# Fitting a helical minibinder to ribosomal RNA large subunit methyltransferase H

The surface covered by this binder is formed by helices and neighbouring loops of ribosomal RNA large subunit methyltransferase H from a Gracilibacteria bacterium. It mixes aromatic and aliphatic side chains with charged ones, and the 88-residue binder began with its second and third helices laid across it. Every structure and binding outcome described here was computed, not measured.

Target sequence: MIKIYIFVDSYKHFENSIKEYEKRLGKDIELIKIKPSKKTDSNSIIIDETNLLKEKLKKEKAYKVVLNPNGKSFQTETFLDFVERKKLNYGNLVFCVGGAYGFDYKLLKSSIDFEMKLGDFTMPHSLALLVLLEQIYRIQMMKKGTSYHK

Starting binder: GEEEEEINEEALEEYKKELEEFAKEKFEEIKKDPGGDFEEDFAILSIGLISMLLDFMSDHPGLSPELQEKAYEAFSKKIDELKEALKQ

This is the structural model for those sequences.
């Protein structure tokens, strides 16, 4: 089971694409939208959203991955291996996508197992979610092909 | 400057052209081989469109927020057009 937390009000331009991947992934994923902090300064927003995520993660029995621009990147094949090994070893896998300002990753570190990046440039959080969903879908298609070649 | 802005606007128009060419090419491939190496599935076409958006953004890191929004709009419109076309 793969669960995805994202801090977002609206996916905007990416709404229809995200819905199509959510539909296609079906029961293999659970997408959980968390309302962004209503505070007005970026530091307060970062701290609020980080602490709320930490509370959500306390209840998760899973391997916990946060998207961080400074995290580790994957090729498609190594991402497949990563996801399958973590699902085998931990049963469940959780991905965390930050809001507009991201998280306090130092504060978050005690609550997560791995920091991952999707690319070498800054992207809106809804696009980051779309890219993550595409990567998960792509590795699932690779699994179907691999099973077929038994 | 003004020259940089012109270059970025030209790049955006080229991106939009590439979206049109990609969609046209993929629809022709789907017609010719409806059960072949490519799935006719919306998600497979979306992989290509997502890759094109990411390449454009990566190649043009200095884009203004306004031009970034226009790229997102072009992507979204093409996704919607492909989704509608695949229903037929």
């Amino acid at each position: 089971m793969i669960k995805i937390y994202i801090f977002v009000d609206s996916y905007k331009h990416f709404e229809n694409s995200i819905k199509e991947y959510e539909k296609r992934l079906g029961k293999d994923i659970e997408l959980i939208k968390i309302k962004p902090s209503k505070k007005t300064d970026s530091n307060s927003i970062i701290i609020d959203e980080t602490n709320l995520l930490k509370e959500k993660l306390k209840k998760e029995k899973a391997y916990k991955v946060v998207l961080n621009p400074n995290g580790k990147s994957f090729q498609t094949e190594t991402f497949l291996d990563f996801v399958e090994r973590k699902k085998l070893n931990y049963g469940n896998l959780v991905f965390c996508v930050g809001g507009a300002y991201g998280f306090d990753y130092k504060l978050l570190k005690s609550s997560i197992d791995f920091e991952m990046k999707l690319g070498d440039f800054t992207m809106p959080h809804s696009l980051a979610l779309l890219v993550l969903l595409e990567q998960i879908y792509r590795i699932q298609m690779m699994k179907k092909g691999t099973s077929y070649h038994k | 400057g003004e020259e940089e802005e012109e270059i970025n606007e030209e790049a955006l128009e080229e991106y939009k052209k590439e979206l049109e060419e990609f969609a046209k090419e993929k629809f022709e491939e789907i017609k010719k081989d409806p059960g072949g190496d490519f799935e006719e599935d919306f998600a497979i076409l979306s992989i290509g469109l997502i890759s094109m958006l990411l390449d454009f953004m990566s190649d043009h890191p200095g884009l203004s927020p306004e031009l970034q929004e226009k790229a997102y709009e072009a992507f979204s419109k093409k996704i919607d057009e492909l989704k509608e076309a695949l229903k037929q």

A script chose the replacements, all in the binder, and each step was built on and compared with the best design so far.

## 1. Positions 53 and 73

The first step changed L to F at position 53 and E to R at position 73. L53 in helix 2 had rested against target F14 and L127, and E73 in helix 3 against target H13. The pair was predicted to be severely damaging and was dropped. No reliable binding arrangement emerged, so neither replacement could be singled out.

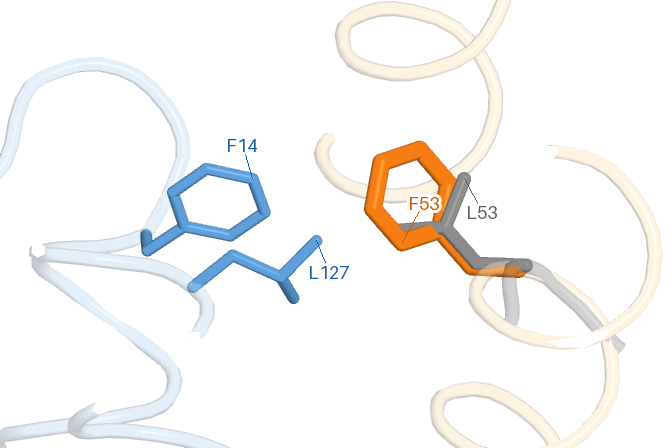
L to F at position 53 near target F14 and L127, overlaid on the earlier pose, with the old side chain gray, the new one orange and target residues blue. Here and below, any dashes link polar atoms that lie close in one sampled model; the text goes by what most predictions agree on, which may be fewer bonds.

## 2. Positions 72 and 80

Next came Y to S at position 72 and D to L at position 80, both in helix 3. Y72 had covered target H13, F14 and P124, while D80 hydrogen-bonded to target N16. The prediction was damaging, and both were discarded. S72 no longer reached P124, and L80 touched N16 without bonding. Losing either the broad ring or the polar partner could have been responsible.

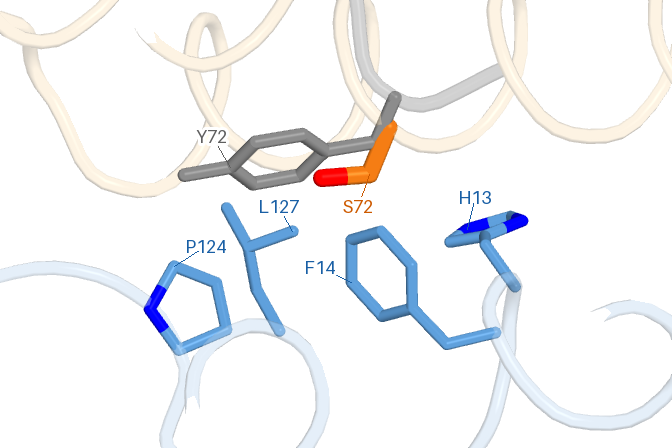
Y to S at position 72, with target H13, F14, P124 and L127.

## 3. Position 73

E to Q at position 73 removed a charge beside target H13. It was predicted to be tolerated, without gain, and was not kept. Q73 held the same contact, which apparently did not require an acid. Elsewhere, binder S46 gained a hydrogen bond to target Y21.

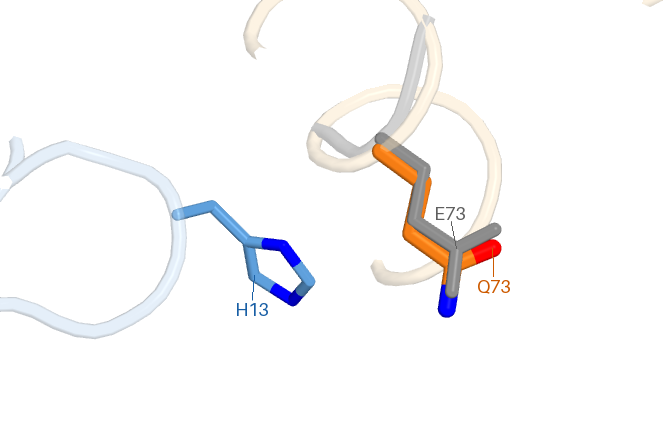
E to Q at position 73, with target H13.

## 4. Position 31

K to R at position 31 altered a helix 1 residue with no persistent target contact. This was predicted to be advantageous and was carried forward. R31 also stayed off the target. The bond from binder S46 to target Y21 appeared again, but it had brought no benefit in step 3, so the contacts left this gain unexplained.

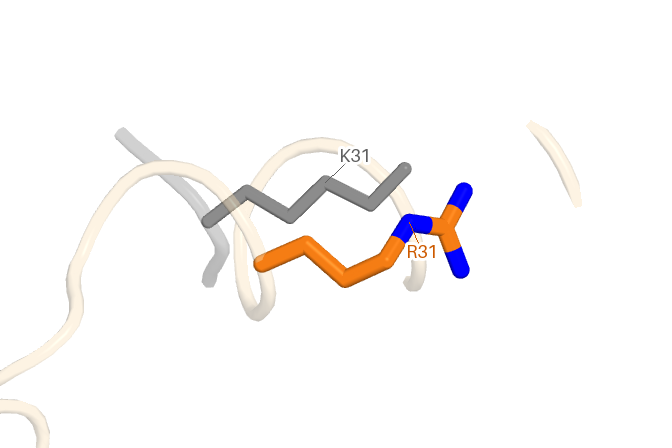
K to R at position 31, with no target residue close enough to draw.

## 5. Positions 57 and 79

This step combined M to L at position 57 with I to M at position 79. M57 had leaned on target F121, and I79 on target S17. Together they were predicted to be advantageous, and both stayed. L57 only grazed target F121 and L127, while M79 kept S17. Binder E39 and F42 gained contacts with target M141 and Y137, respectively, as S46 and S76 lost some packing. A small resettling of the helices may have helped.

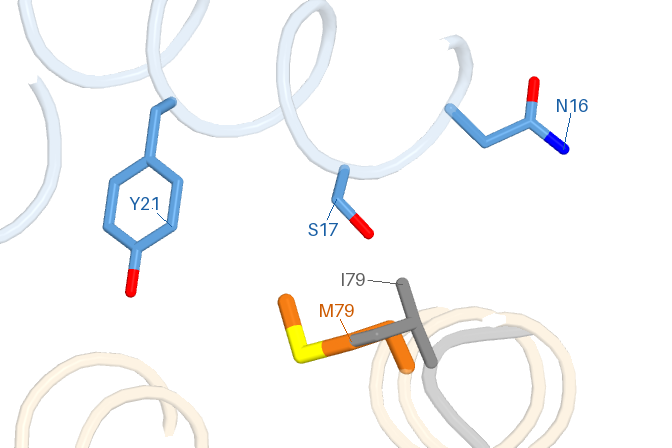
I to M at position 79, with target N16, S17 and Y21.

## 6. Positions 50 and 83

The replacements were I to A at position 50 and K to H at position 83. I50 had sat among target Y21, L130 and E134, and K83 against target E20. Predicted to be strongly damaging, the pair was abandoned. Neither new residue held a lasting contact, and binder E39 lost interactions with target Y137 and M141. Alanine probably left a hollow mid-interface, though histidine may have shared the blame.

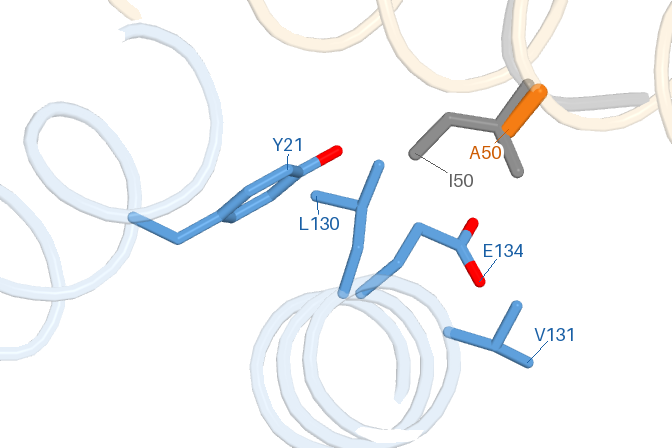
I to A at position 50, with target Y21, L130, V131 and E134.

## 7. Position 53

L to W at position 53 enlarged the side chain facing target F14 and L127. On its own it was predicted to be severely damaging, so leucine remained. The complex could not be modelled with confidence, suggesting that the fused rings were too bulky for this space.

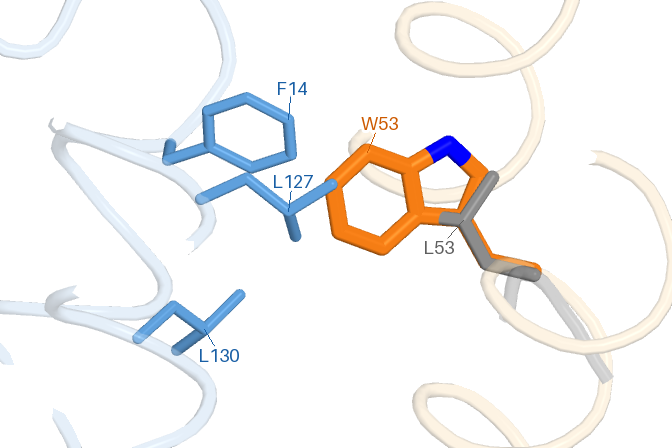
L to W at position 53, overlaid on the earlier pose, with target F14, L127 and L130.

## 8. Positions 42 and 72

Here F to Q at position 42 accompanied Y to L at position 72. F42 had spanned target E20, Y21, R24 and Y137, and Y72 target H13, F14 and P124. The predicted effect was heavily damaging, and neither was retained. No dependable pose remained. Removing a broad ring from each helix plausibly cost too much packing, but their separate roles were unresolved.

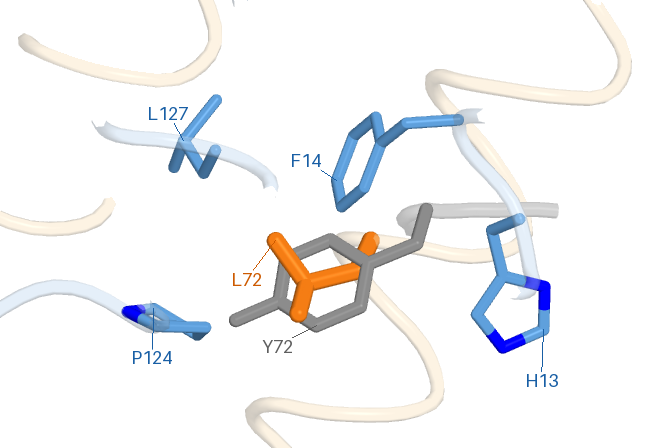
Y to L at position 72, with target H13, F14, P124 and L127.

## 9. Positions 50 and 69

I to V at position 50 was paired with E to Q at position 69. I50 had contacted target Y21, L130 and E134, while E69 hydrogen-bonded to target H13. This variant was predicted to be damaging and was set aside. The binder sat differently: V50 traded Y21 for V131, and Q69 left H13 for target F121 and the T122 backbone. Either lost contact might have helped fix the original orientation.

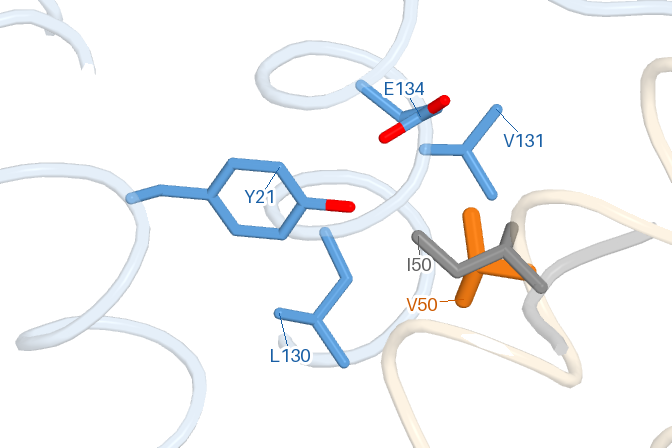
I to V at position 50, with target Y21, L130, V131 and E134.

## 10. Positions 38 and 83

The script then made F to S at position 38 and K to L at position 83. F38 had only brushed target R24, and K83 lay against target E20. The result was predicted to be advantageous, and both were adopted. S38 remained marginal, L83 met target N16 as well as E20, and binder S76 regained packing against target H13. Leucine's wider contact or the removal of an underused ring could explain the gain.

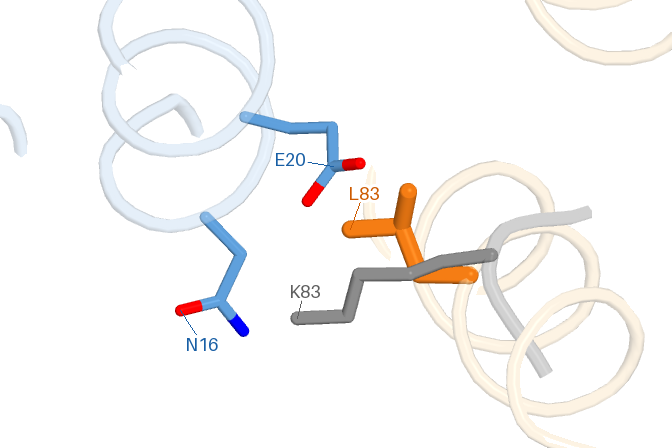
K to L at position 83, with target N16 and E20.

## 11. Positions 43 and 47

Helix 2 received A to G at position 43 and I to G at position 47. A43 had touched target Y137 and Y148, and I47 target E134, R138 and Y148. Although glycine usually destabilizes helices, the pair was predicted to be advantageous and became part of the best design so far. The G43 backbone hydrogen-bonded to Y148, while G47 made only faint contacts. Binder E39 exchanged a salt bridge with target R24 for one with K144 and lost some contact with Y137. Shedding side chains may have let the helix approach more closely.

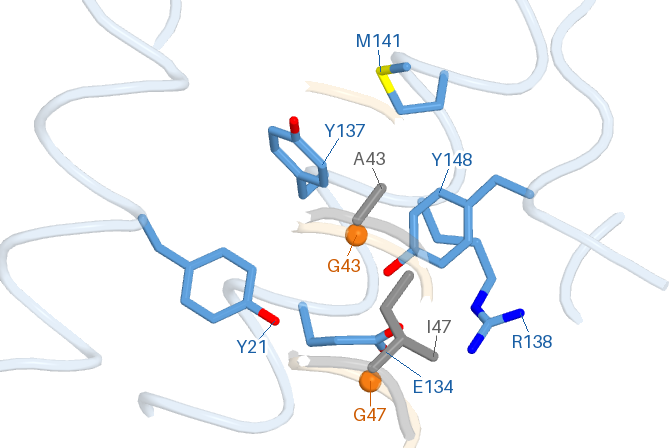
A to G at position 43 and I to G at position 47, with target Y21, E134, Y137, R138, M141 and Y148.

## 12. Position 73

E to Q at position 73, beside target H13, was tried in this newer background. Again it was predicted to be tolerated, and E73 stayed. Glutamine preserved the contact, supporting the idea that charge mattered little here.

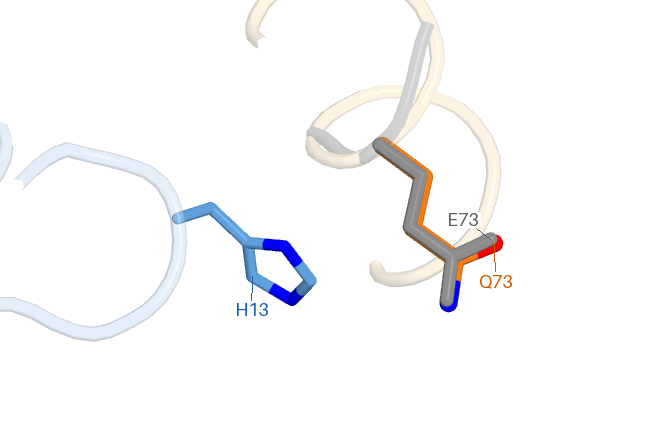
E to Q at position 73, with target H13.

## 13. Positions 40 and 80

This step made E to V at position 40 and D to T at position 80. E40 had hydrogen-bonded to target S147, and D80 to target N16. The prediction was neutral, and neither was adopted. V40 settled against target T146, T80 kept the N16 bond, and binder S76 added bonds to N16. Threonine's hydroxyl apparently could stand in for the acid.

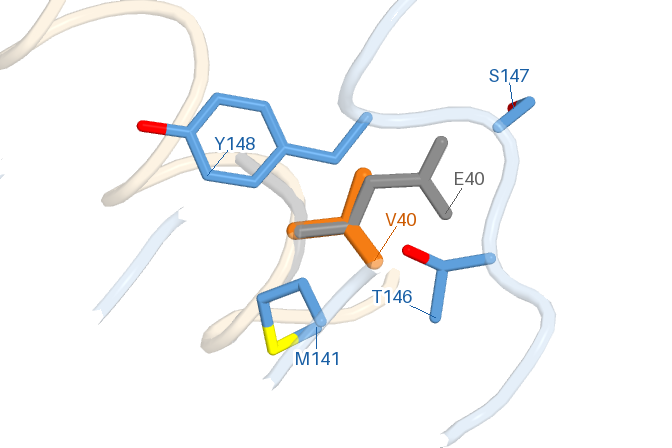
E to V at position 40, with target M141, T146, S147 and Y148.

## 14. Positions 40 and 73

E to V at position 40 was joined by E to Q at position 73, altering the residues facing target S147 and H13. Both were predicted to be tolerated together, but were not kept. V40 met target T146 and Q73 stayed with H13, so nonpolar contact seemed to offset the lost hydrogen bond.

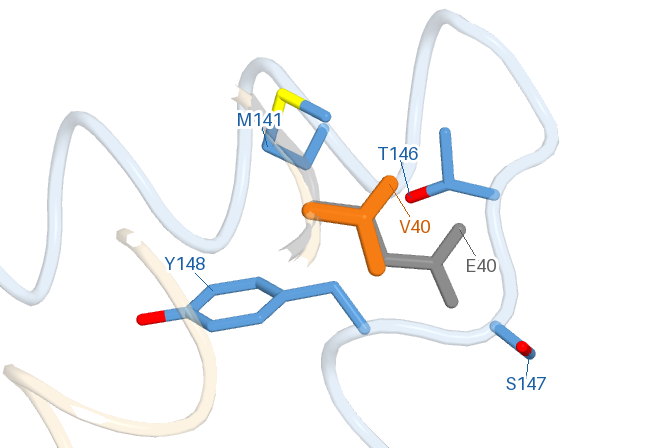
E to V at position 40, with target M141, T146, S147 and Y148.

## 15. Positions 40 and 63

E to V at position 40 came with L to M at position 63. E40 had bonded to target S147, whereas L63, in a loop, had no regular target partner. Predicted binding scarcely changed, and the best design so far stood. V40 reached target M141 and T146, again an apparently even trade, and M63 remained unengaged.

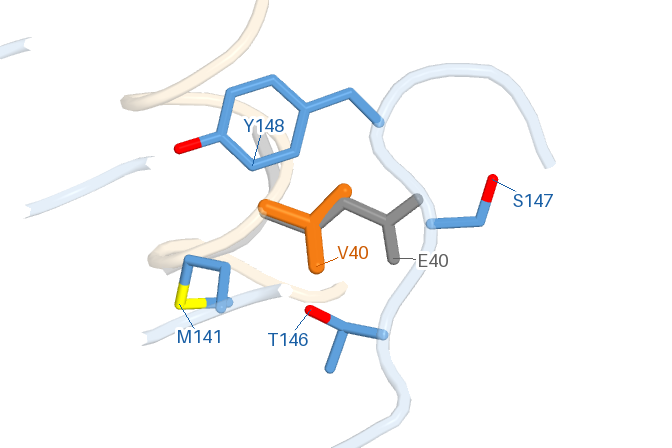
E to V at position 40, with target M141, T146, S147 and Y148.

## 16. Positions 39 and 40

E to D at position 39 was combined with E to V at position 40. E39 had touched target M141, formed a salt bridge with K144 and made a backbone-mediated hydrogen bond with Y137; E40 had bonded to target S147. These were predicted to be tolerated and were not carried forward. D39 kept the Y137 bond but paired with target R24, while V40 covered M141 and T146. Either basic neighbour seemed an adequate partner for the acid.

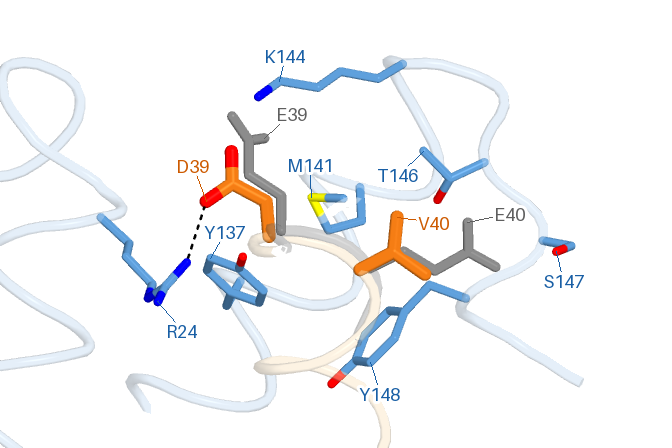
E to D at position 39 and E to V at position 40, with target R24, Y137, M141, K144, T146, S147 and Y148.

## 17. Positions 53 and 83

L to F was introduced at both position 53 and position 83. L53 had faced target F14 and L127, and L83 target E20. The predicted effect was neutral, so both leucines stayed. F53 kept its partners and F83 added target S17, while binder M79 lost S17 and S76 lost its bond to the target H13 backbone. Phenylalanine could therefore fit at 53, suggesting that step 1 reflected R73, the combination or the earlier background.

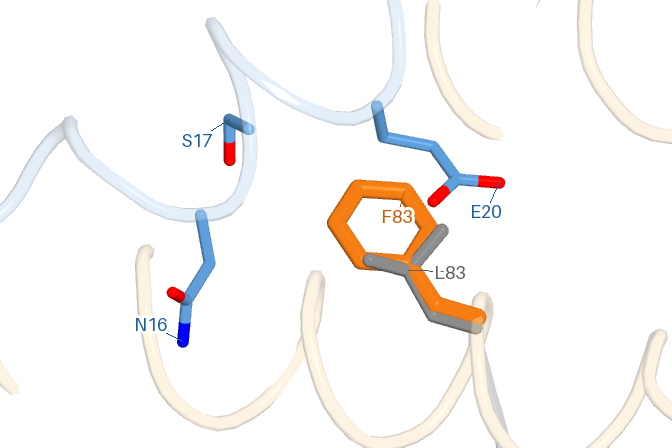
L to F at position 83, with target N16, S17 and E20.

## 18. Positions 42 and 79

F to P at position 42 was made with M to T at position 79. F42 had contacted target E20, Y21, R24 and Y137, and M79 target S17. The pair was predicted to be strongly damaging and was rejected. P42 lost E20 and Y21 while gaining Y148, T79 hardly reached S17, and binder E39 lost target Y137, M141 and K144. Proline probably distorted helix 2, although threonine may also have contributed.

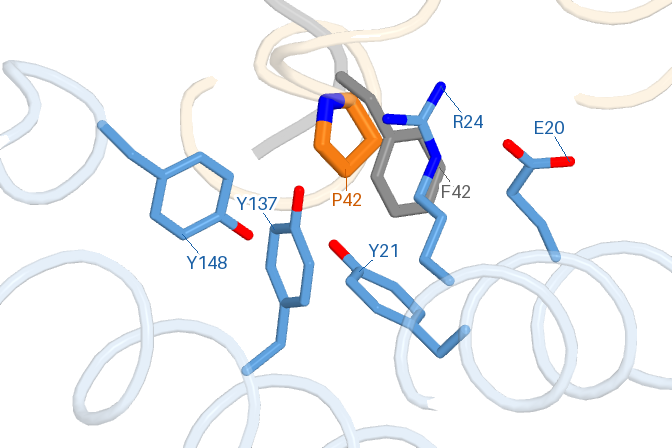
F to P at position 42, with target E20, Y21, R24, Y137 and Y148.

## What this target wants

The best design overall came from step 11, with a confidently modelled interface and predicted binding far better than at the start. It carried R31, S38, G43, G47, L57, M79 and L83.

Final binder: GEEEEEINEEALEEYKKELEEFAKEKFEEIRKDPGGDSEEDFGILSGGLISMLLDFLSDHPGLSPELQEKAYEAFSKKMDELLEALKQ

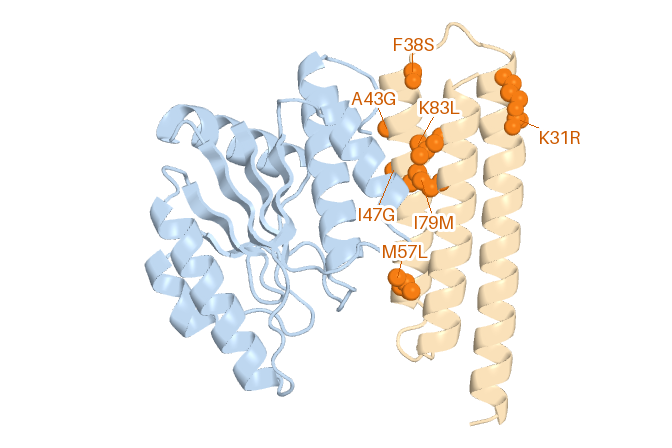
The final complex, with the target pale blue, the binder pale orange and side chains differing from the start as orange spheres.

The predictions favored a nonpolar centre, with binder I50, L53, L54 and F75 covering target F14, Y21, F121, L127, L130 and V131. They favored aromatic rings on either side, F42 over target Y21 and Y137 and Y72 over target H13, F14 and P124. Glycines at 43 and 47 were favored as a pair near target Y148, as were L57 with M79 and S38 with L83.

At the rim, the favored designs had an acid at 39 near target R24 or K144, and hydrogen bonds from binder S46 to target Y21, from E69 and S76 to H13, and from D or T at 80 to N16. Position 40 accepted E or V, and position 73 E or Q.

The clearest thing to avoid was tryptophan at 53. The predictions also disfavored shrinking I50, removing the rings at 42 or 72, and placing arginine at 73, though each of these was tested only alongside another replacement.